User: The target is the DUF4873 domain-containing protein from Yinghuangia seranimata.

Target sequence: MENYAGTATILAGGTSYPCTAELVAAEFGAGGTAEWGGRLSVEDPDTAWAVTDAADPHVRLDGGEGPFTVAEVEGDTVLRIVGAGPVPWRT

Starting nanobody, numbered sequentially along the chain: QVQLVESGGGLVQVGGSLRLSCVVSGSVSSLFFMGWYRQAPGKRREMVADISGDDFTSYAGSVKGRFTISRDNAKKTSYLQMNNVKPEDTGVYYCRLLTRNDYWGQGTQVTVSS

Here is the predicted structure of the unmutated complex.
Amino acid sequence: MENYAGTATILAGGTSYPCTAELVAAEFGAGGTAEWGGRLSVEDPDTAWAVTDAADPHVRLDGGEGPFTVAEVEGDTVLRIVGAGPVPWRT
Amino acid sequence: QVQLVESGGGLVQVGGSLRLSCVVSGSVSSLFFMGWYRQAPGKRREMVADISGDDFTSYAGSVKGRFTISRDNAKKTSYLQMNNVKPEDTGVYYCRLLTRNDYWGQGTQVTVSS
């Protein structure tokens, strides 16, 4: 299992929001397709709500960018996310 | 076609235990996030527990310490172990699988009696 921890940027609704990312990649089933997701910590609750309300949010990391879906919001400022497509911090 | 089927619900006495299961059938792109939610009559559906990625778990405050979520990825199954149940745990329990699509099961009734 592979992790990413560091600063990142959420792209949502044409706006960029700084965040801290704690993401993991995990393999599912015999196909070997990696899944990814985890936690994005934002600065304030208004930002969390804006990201949750956006149609197609993406997270941009040092090595790449990927779309995600918000599953839950913890404590007003932590977004629990499920990523889609390739793991964005792998080359 | 993806389907989620809950089982294990029923009647349980206050202080008792019950184990719910949710089996995912069909082809899915991800089992990264699975959860259990419940709905009591006249109330909104509420989160009970979820499990993701590196086995991170999260619980509603009202069930923390009493319920445990787990999963078996090889069997595409999520479990909710309910211990020391209370009358307020009564409701229909739904499992959830979130990918780009939001999948829900049909629900299984849990009734806590004294």
């Amino acid at each position: 299992m592979e992790n990413y921890a560091g600063t990142a940027t959420i792209l949502a609704g044409g706006t960029s929001y700084p965040c801290t990312a704690e993401l993991v990649a995990a393999e599912f089933g015999a196909g070997g397709t990696a899944e990814w997701g985890g936690r994005l910590s934002v600065e304030d609750p208004d930002t969390a709500w804006a990201v949750t309300d956006a149609a197609d949010p993406h997270v941009r990391l040092d090595g790449g960018e990927g779309p995600f879906t918000v599953a839950e919001v913890e404590g007003d400022t932590v977004l629990r996310i499920v990523g889609a497509g390739p793991v964005p911090w792998r080359t | 076609q993806v389907q989620l089927v809950e089982s294990g619900g029923g009647l349980v006495q206050v202080g008792g235990s019950l184990r719910l299961s949710c089996v995912v059938s069909g082809s899915v792109s991800s089992l990264f996030f699975m959860g259990w939610y419940r709905q009591a009559p006249g109330k909104r559906r509420e989160m009970v527990a979820d499990i993701s990625g590196d086995d991170f778990t999260s619980y509603a405050g009202s069930v923390k310490g009493r319920f445990t979520i787990s999963r078996d990825n090889a069997k595409k199954t999520s479990y909710l172990q309910m211990n020391n149940v209370k009358p307020e745990d009564t409701g229909v329990y739904y499992c959830r699988l979130l990918t780009r699509n939001d999948y829900w099961g049909q629900g299984t009734q849990v009734t806590v009696s004294s």

The binding effects discussed here come from computed structures, and neither structures nor effects have been measured.

What does S58D do in the binder's CDR2?

Expert: It is predicted to bind worse, so the starting sequence remains the working design. Binder Ser58 only grazes target Glu74 and Arg80. Aspartate brings a negative charge toward both, but the variant has no reliable pose to show which interaction matters.

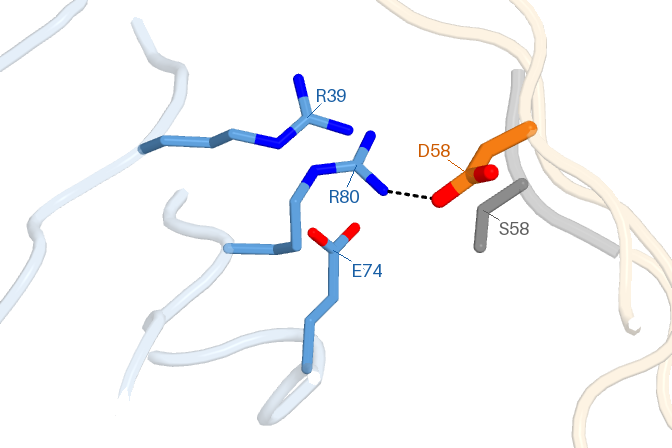
S58D near target Arg39, Glu74 and Arg80, with the old side chain gray, the new one orange and target residues blue. Throughout, dashed lines are the polar contacts of just the one model drawn; the text goes by what most predictions agree on, which may be fewer bonds.

User: What about S30K with L31F in CDR1?

Expert: Predicted binding is much weaker, and both edits are dropped. Binder Ser30 hydrogen-bonds to target Glu35, while binder Leu31 rests against target Phe28. Lysine might seem a natural partner for glutamate, but no dependable pose emerges, and the two effects cannot be separated.

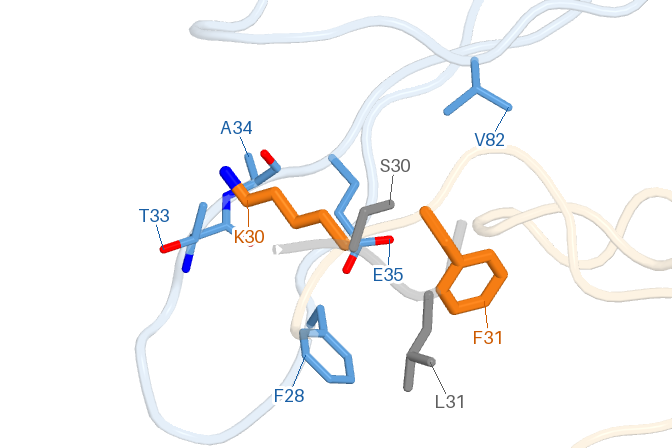
S30K and L31F overlaid on the earlier pose, near target Phe28 and Glu35.

User: And L31F paired with F32W?

Expert: Predicted binding is essentially unchanged, so the working design stays. Binder Phe32 lies across target Val24, Glu35, Trp36, Gly37 and Val82. Tryptophan keeps these contacts and reaches target Phe28, previously touched by binder Leu31. Both new residues form backbone hydrogen bonds with target Glu35, perhaps offset by binder Ser52 losing its bond to target Arg80.

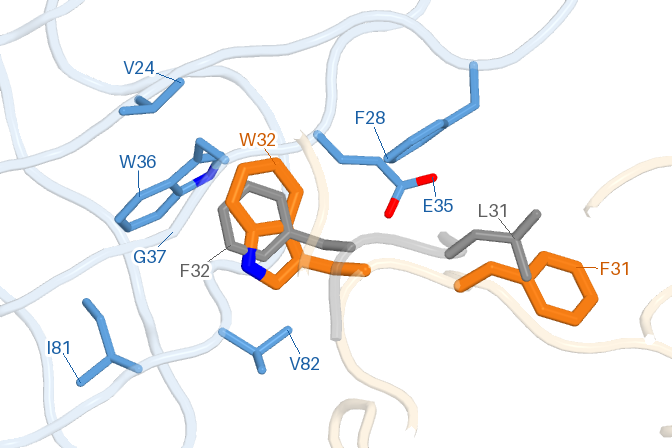
L31F and F32W beside target Val24, Phe28, Glu35 and Trp36.

User: How does F32Y fare?

Expert: It is strongly disfavored by the calculation and discarded. No trustworthy pose replaces the broad packing of binder Phe32. Since the larger tryptophan is tolerated alongside L31F, the likelier problem is placing a polar hydroxyl against a largely nonpolar patch.

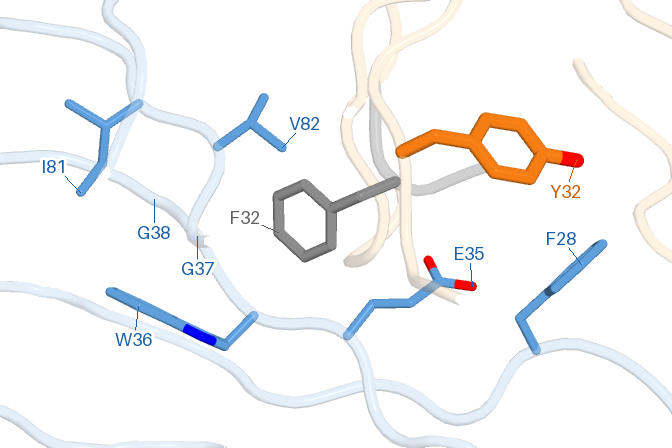
F32Y overlaid on the earlier pose, near target Trp36, Gly37 and Val82.

User: What happens with D54Y in CDR2 and R100Y in CDR3?

Expert: The pair is computed to be unfavorable and is not kept. Binder Asp54 touches target Met1, and binder Arg100 touches target Ala84. Tyrosines could in principle cover these nonpolar residues, but the variant's placement is too uncertain to explain the result.

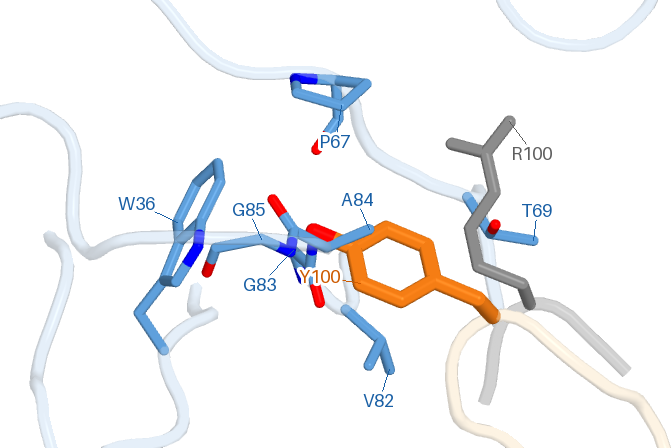
R100Y overlaid on the earlier pose, near target Thr69, Val82 and Ala84.

User: What about L31Y with R96N?

Expert: This variant is predicted to bind far worse and is set aside. It alters the binder's Leu31 contact with target Phe28 and removes the CDR3 charge that forms a salt bridge with target Glu72. With no reliable pose, neither edit can be singled out.

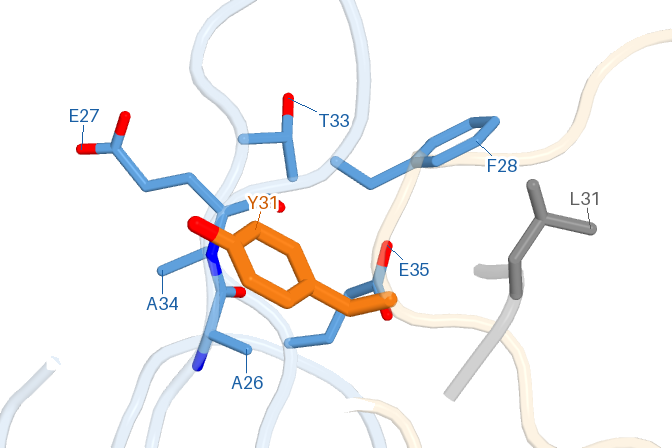
L31Y overlaid on the earlier pose, near target Ala26, Phe28 and Glu35.

User: How about S52I in CDR2 with T99S in CDR3?

Expert: Predicted binding is stronger, and this becomes the working design. Binder position 52 trades a hydrogen bond to target Arg80 for packing against Gly37, Gly38 and Arg80. Glycines leave backbone exposed, which a branched hydrophobic side chain may cover well. Binder Phe56 also gains contacts with target Glu22 and Gly38, plus a backbone hydrogen bond with Arg80. Binder position 99 goes from brushing target Thr69 to no lasting contact, though its contribution is not isolated.

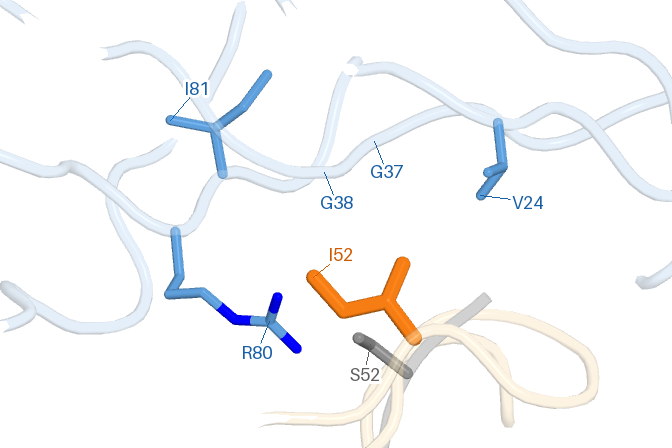
S52I beside target Gly37, Gly38 and Arg80.

User: What do D50Y and F56I do in CDR2?

Expert: They are predicted to diminish binding sharply, so neither is retained. Binder Tyr50 hydrogen-bonds to target Glu74 and Arg80, but gives up Asp50's salt bridge with that arginine. Where binder Phe56 spans target Glu22, Val24, Gly38, Arg39 and Arg80, isoleucine reaches only Val24. Binder Ile52 loses its packing too. The new hydrogen bonds apparently cannot repay these losses.

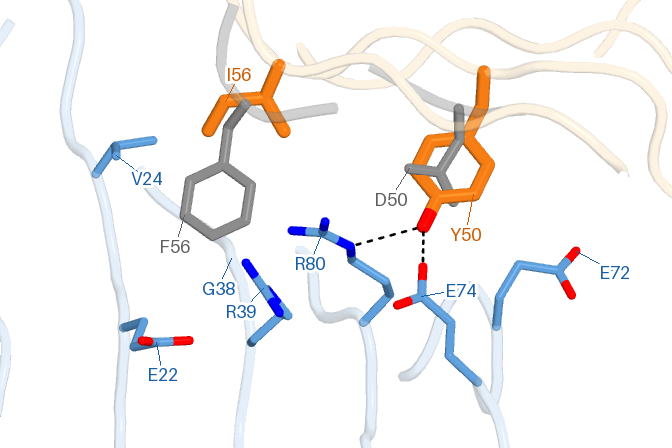
D50Y and F56I near target Val24, Glu72, Glu74 and Arg80.

User: And F32I together with I52A?

Expert: The calculation disfavors the pair, leaving the working design as it is. Binder Ile32 still covers target Glu35, Trp36 and Gly37, but Ala52 scarcely reaches the target. The binder shifts, pulling its Phe33 off target Ala71 and Val82 and breaking the hydrogen bond between its framework Tyr37 and target Glu72.

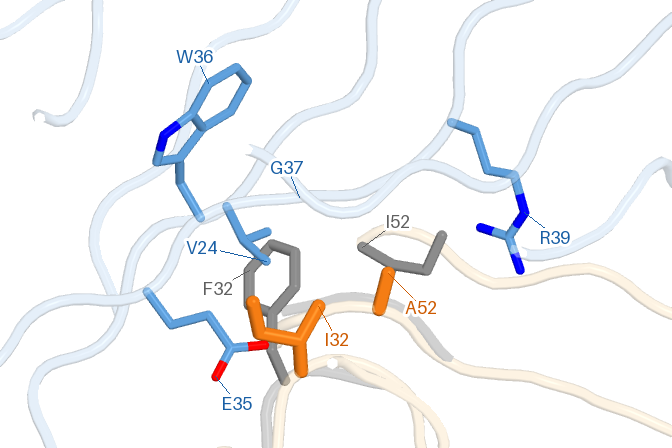
F32I and I52A near target Val24, Trp36 and Gly37, with the old binder overlaid on the new pose.

User: What about G53P and F56Y in CDR2?

Expert: Predicted binding is about level, and the edits are not adopted. Binder Tyr56 holds none of phenylalanine's contacts steadily, and Ile52 loses its packing. However, binder Pro53 meets target Ala26, and binder Phe32 gains target Val24 and Val82, which may compensate.

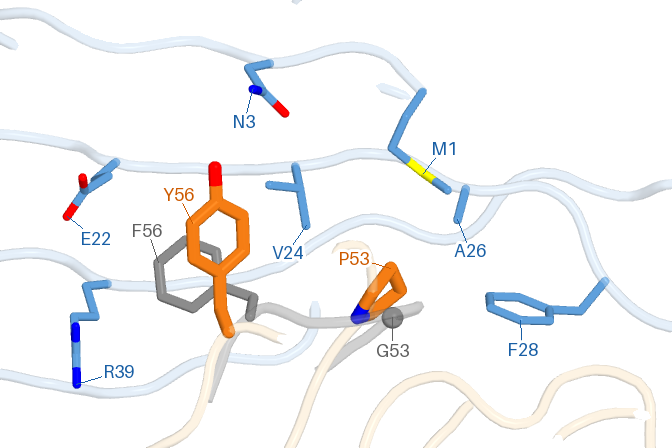
G53P and F56Y near target Glu22, Val24, Ala26 and Arg39.

User: What if F56Y comes with S30L?

Expert: That combination is computed to be highly unfavorable and is dropped. Binder Leu30 loses serine's contact with target Glu35. Binder Tyr56 retains target Glu22 and Val24, but its backbone hydrogen bond moves from Arg80 to Arg39. The pose shifts, and binder Phe33 leaves target Ala71 and Val82. F56Y's effect may therefore depend on the accompanying edit.

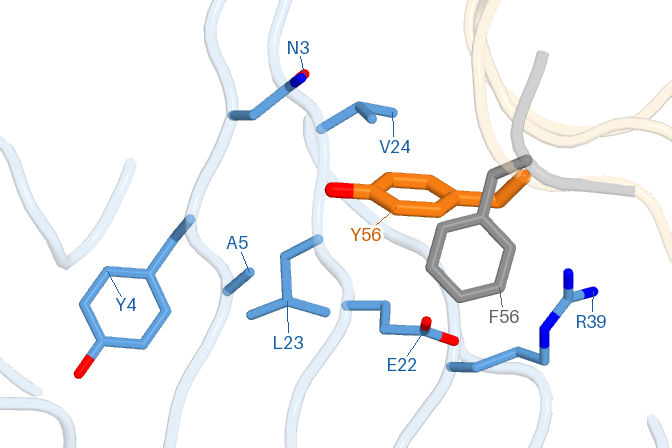
F56Y near target Glu22, Val24 and Arg39, with the old binder overlaid on the new pose.

User: How does I52L compare?

Expert: It is predicted to bind worse, so isoleucine stays. Leucine keeps target Gly38 but exchanges Gly37 and Arg80 for Glu22, Val24 and Arg39. The binder moves, again losing its Phe33 contacts with target Ala71 and Val82. These side chains are the same size, so branching shape probably matters.

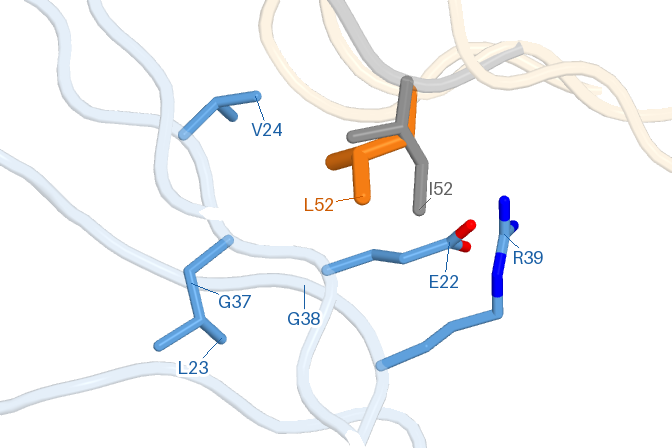
I52L near target Glu22, Val24, Gly38 and Arg39, with the old binder overlaid on the new pose.

User: What does S29L do in CDR1?

Expert: Predicted binding is weaker, and the edit is left out. Leucine packs against target Phe28, which serine only skims. But the pose changes, with binder Phe32 losing that same residue and binder Phe33 losing target Ala71 and Val82. The local gain seems to cost better contacts elsewhere.

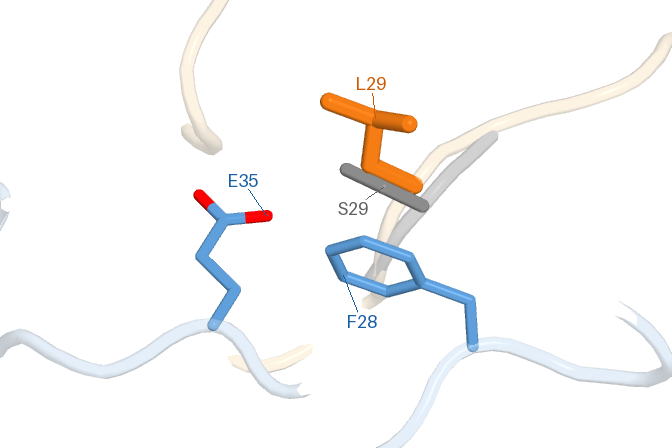
S29L near target Phe28 and Glu35, with the old binder overlaid on the new pose.

User: What about T57I with S58D in CDR2?

Expert: Together they are predicted to boost binding, and both enter the working design. Binder position 57 hardly touches the target before or after. Binder Asp58 gives up serine's hydrogen bond to target Glu74 but packs against Glu74 and Arg80, whose positive charge may offset repulsion between the acids. Binder Asp50 also gains packing on target Arg80. S58D alone is disfavored in the starting design, so T57I or the earlier edits may change its setting.

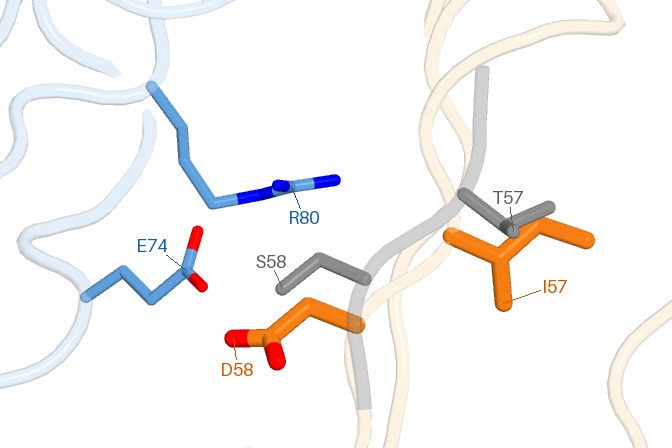
T57I and S58D beside target Glu74 and Arg80.

User: And F56W?

Expert: It is predicted to bind much worse, so phenylalanine remains. Tryptophan keeps the same packing on target Glu22, Val24, Gly38 and Arg39, and the backbone hydrogen bond with Arg80. Yet binder Asp50, Ile52 and Asp55 lose packing on target Arg80, Gly38 and Val24, respectively. The larger ring may displace its neighbors.

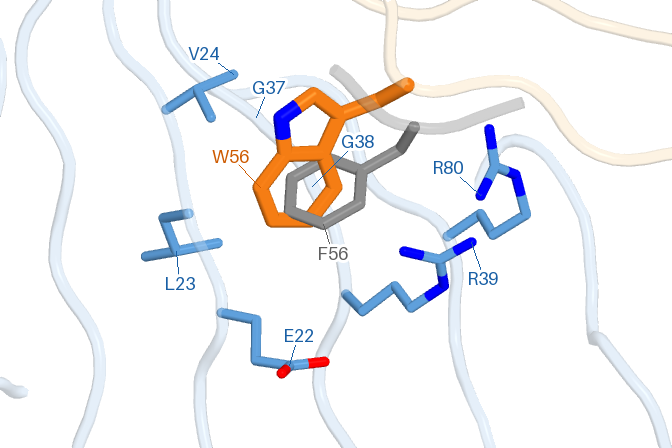
F56W near target Glu22, Val24, Gly38, Arg39 and Arg80.

User: What does F33Y do in CDR1?

Expert: It is favored by the calculation and joins the working design. Tyrosine packs on target Ala71 and Val82 just as phenylalanine does, while binder Arg96 loses its salt bridge with target Glu72. These contacts do not explain the gain.

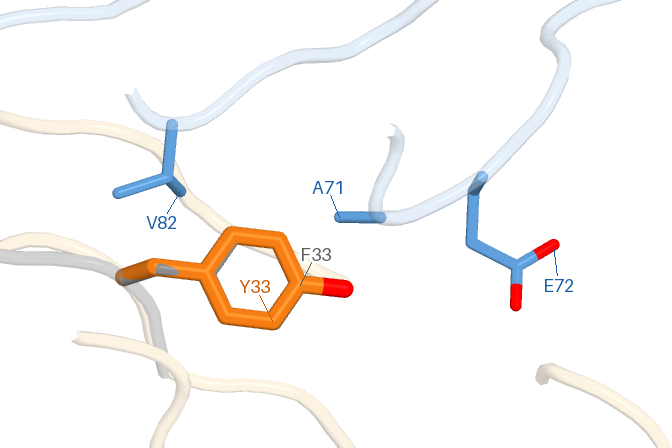
F33Y beside target Ala71, Glu72 and Val82.

User: How does I52A fare by itself?

Expert: Predicted binding is far weaker, and the edit is rejected. Alanine loses isoleucine's packing on target Gly37, Gly38 and Arg80 and only brushes Val24. Binder Asp50 also loses packing on target Arg80. A methyl group appears too small to fill this space.

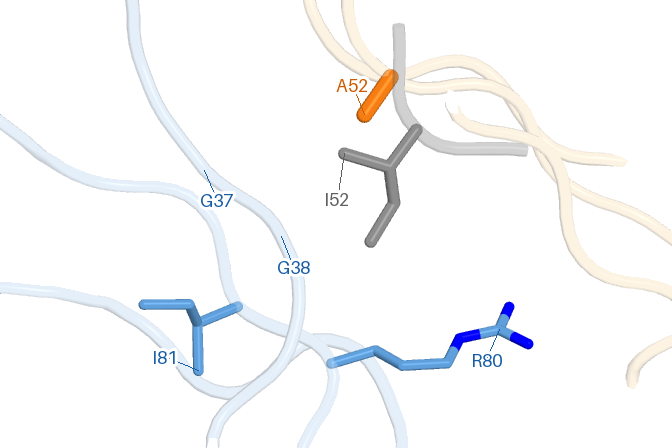
I52A near target Gly37, Gly38 and Arg80.

User: Which design comes out best, and what does this target want?

Expert: The best carries F33Y, S52I, T57I, S58D and T99S. It is predicted to bind far better than the start, with a confidently modelled interface.

Its sequence: QVQLVESGGGLVQVGGSLRLSCVVSGSVSSLFYMGWYRQAPGKRREMVADIIGDDFIDYAGSVKGRFTISRDNAKKTSYLQMNNVKPEDTGVYYCRLLSRNDYWGQGTQVTVSS

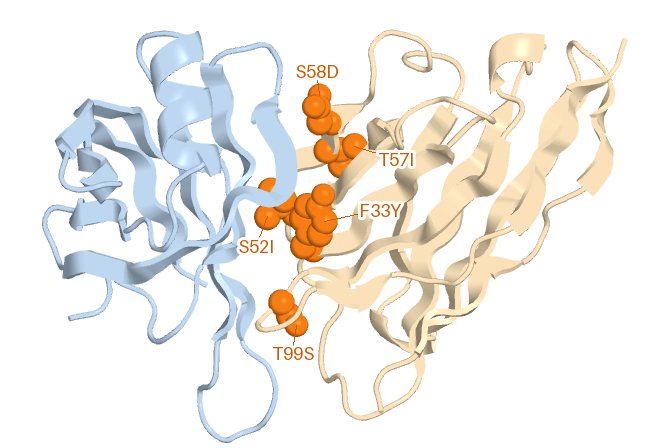
The final complex, with the target pale blue, the binder pale orange and side chains that differ from the start as orange spheres.

The predictions favor closely fitted hydrophobic side chains over the target's strands. Binder Phe32 covers target Val24, Trp36 and Gly37. Binder Ile52 fits over target Gly37, Gly38 and Arg80, with binder Phe56 alongside on target Glu22, Val24 and Arg39. Binder Tyr33 and Leu98 cover target Ala71 and Val82.

Polar contacts complete the modelled interface. Binder Asp50 forms a salt bridge with target Arg80, and binder Tyr37 hydrogen-bonds to target Glu72. Binder Asp58 is favored only in the later setting that includes Ile57.

The calculations argue against tyrosine at binder position 32, alanine or leucine at 52, tryptophan at 56 and leucine at 29. They also generally disfavor edits that pull the binder's ring at position 33 away from target Ala71 and Val82, even when new contacts form elsewhere.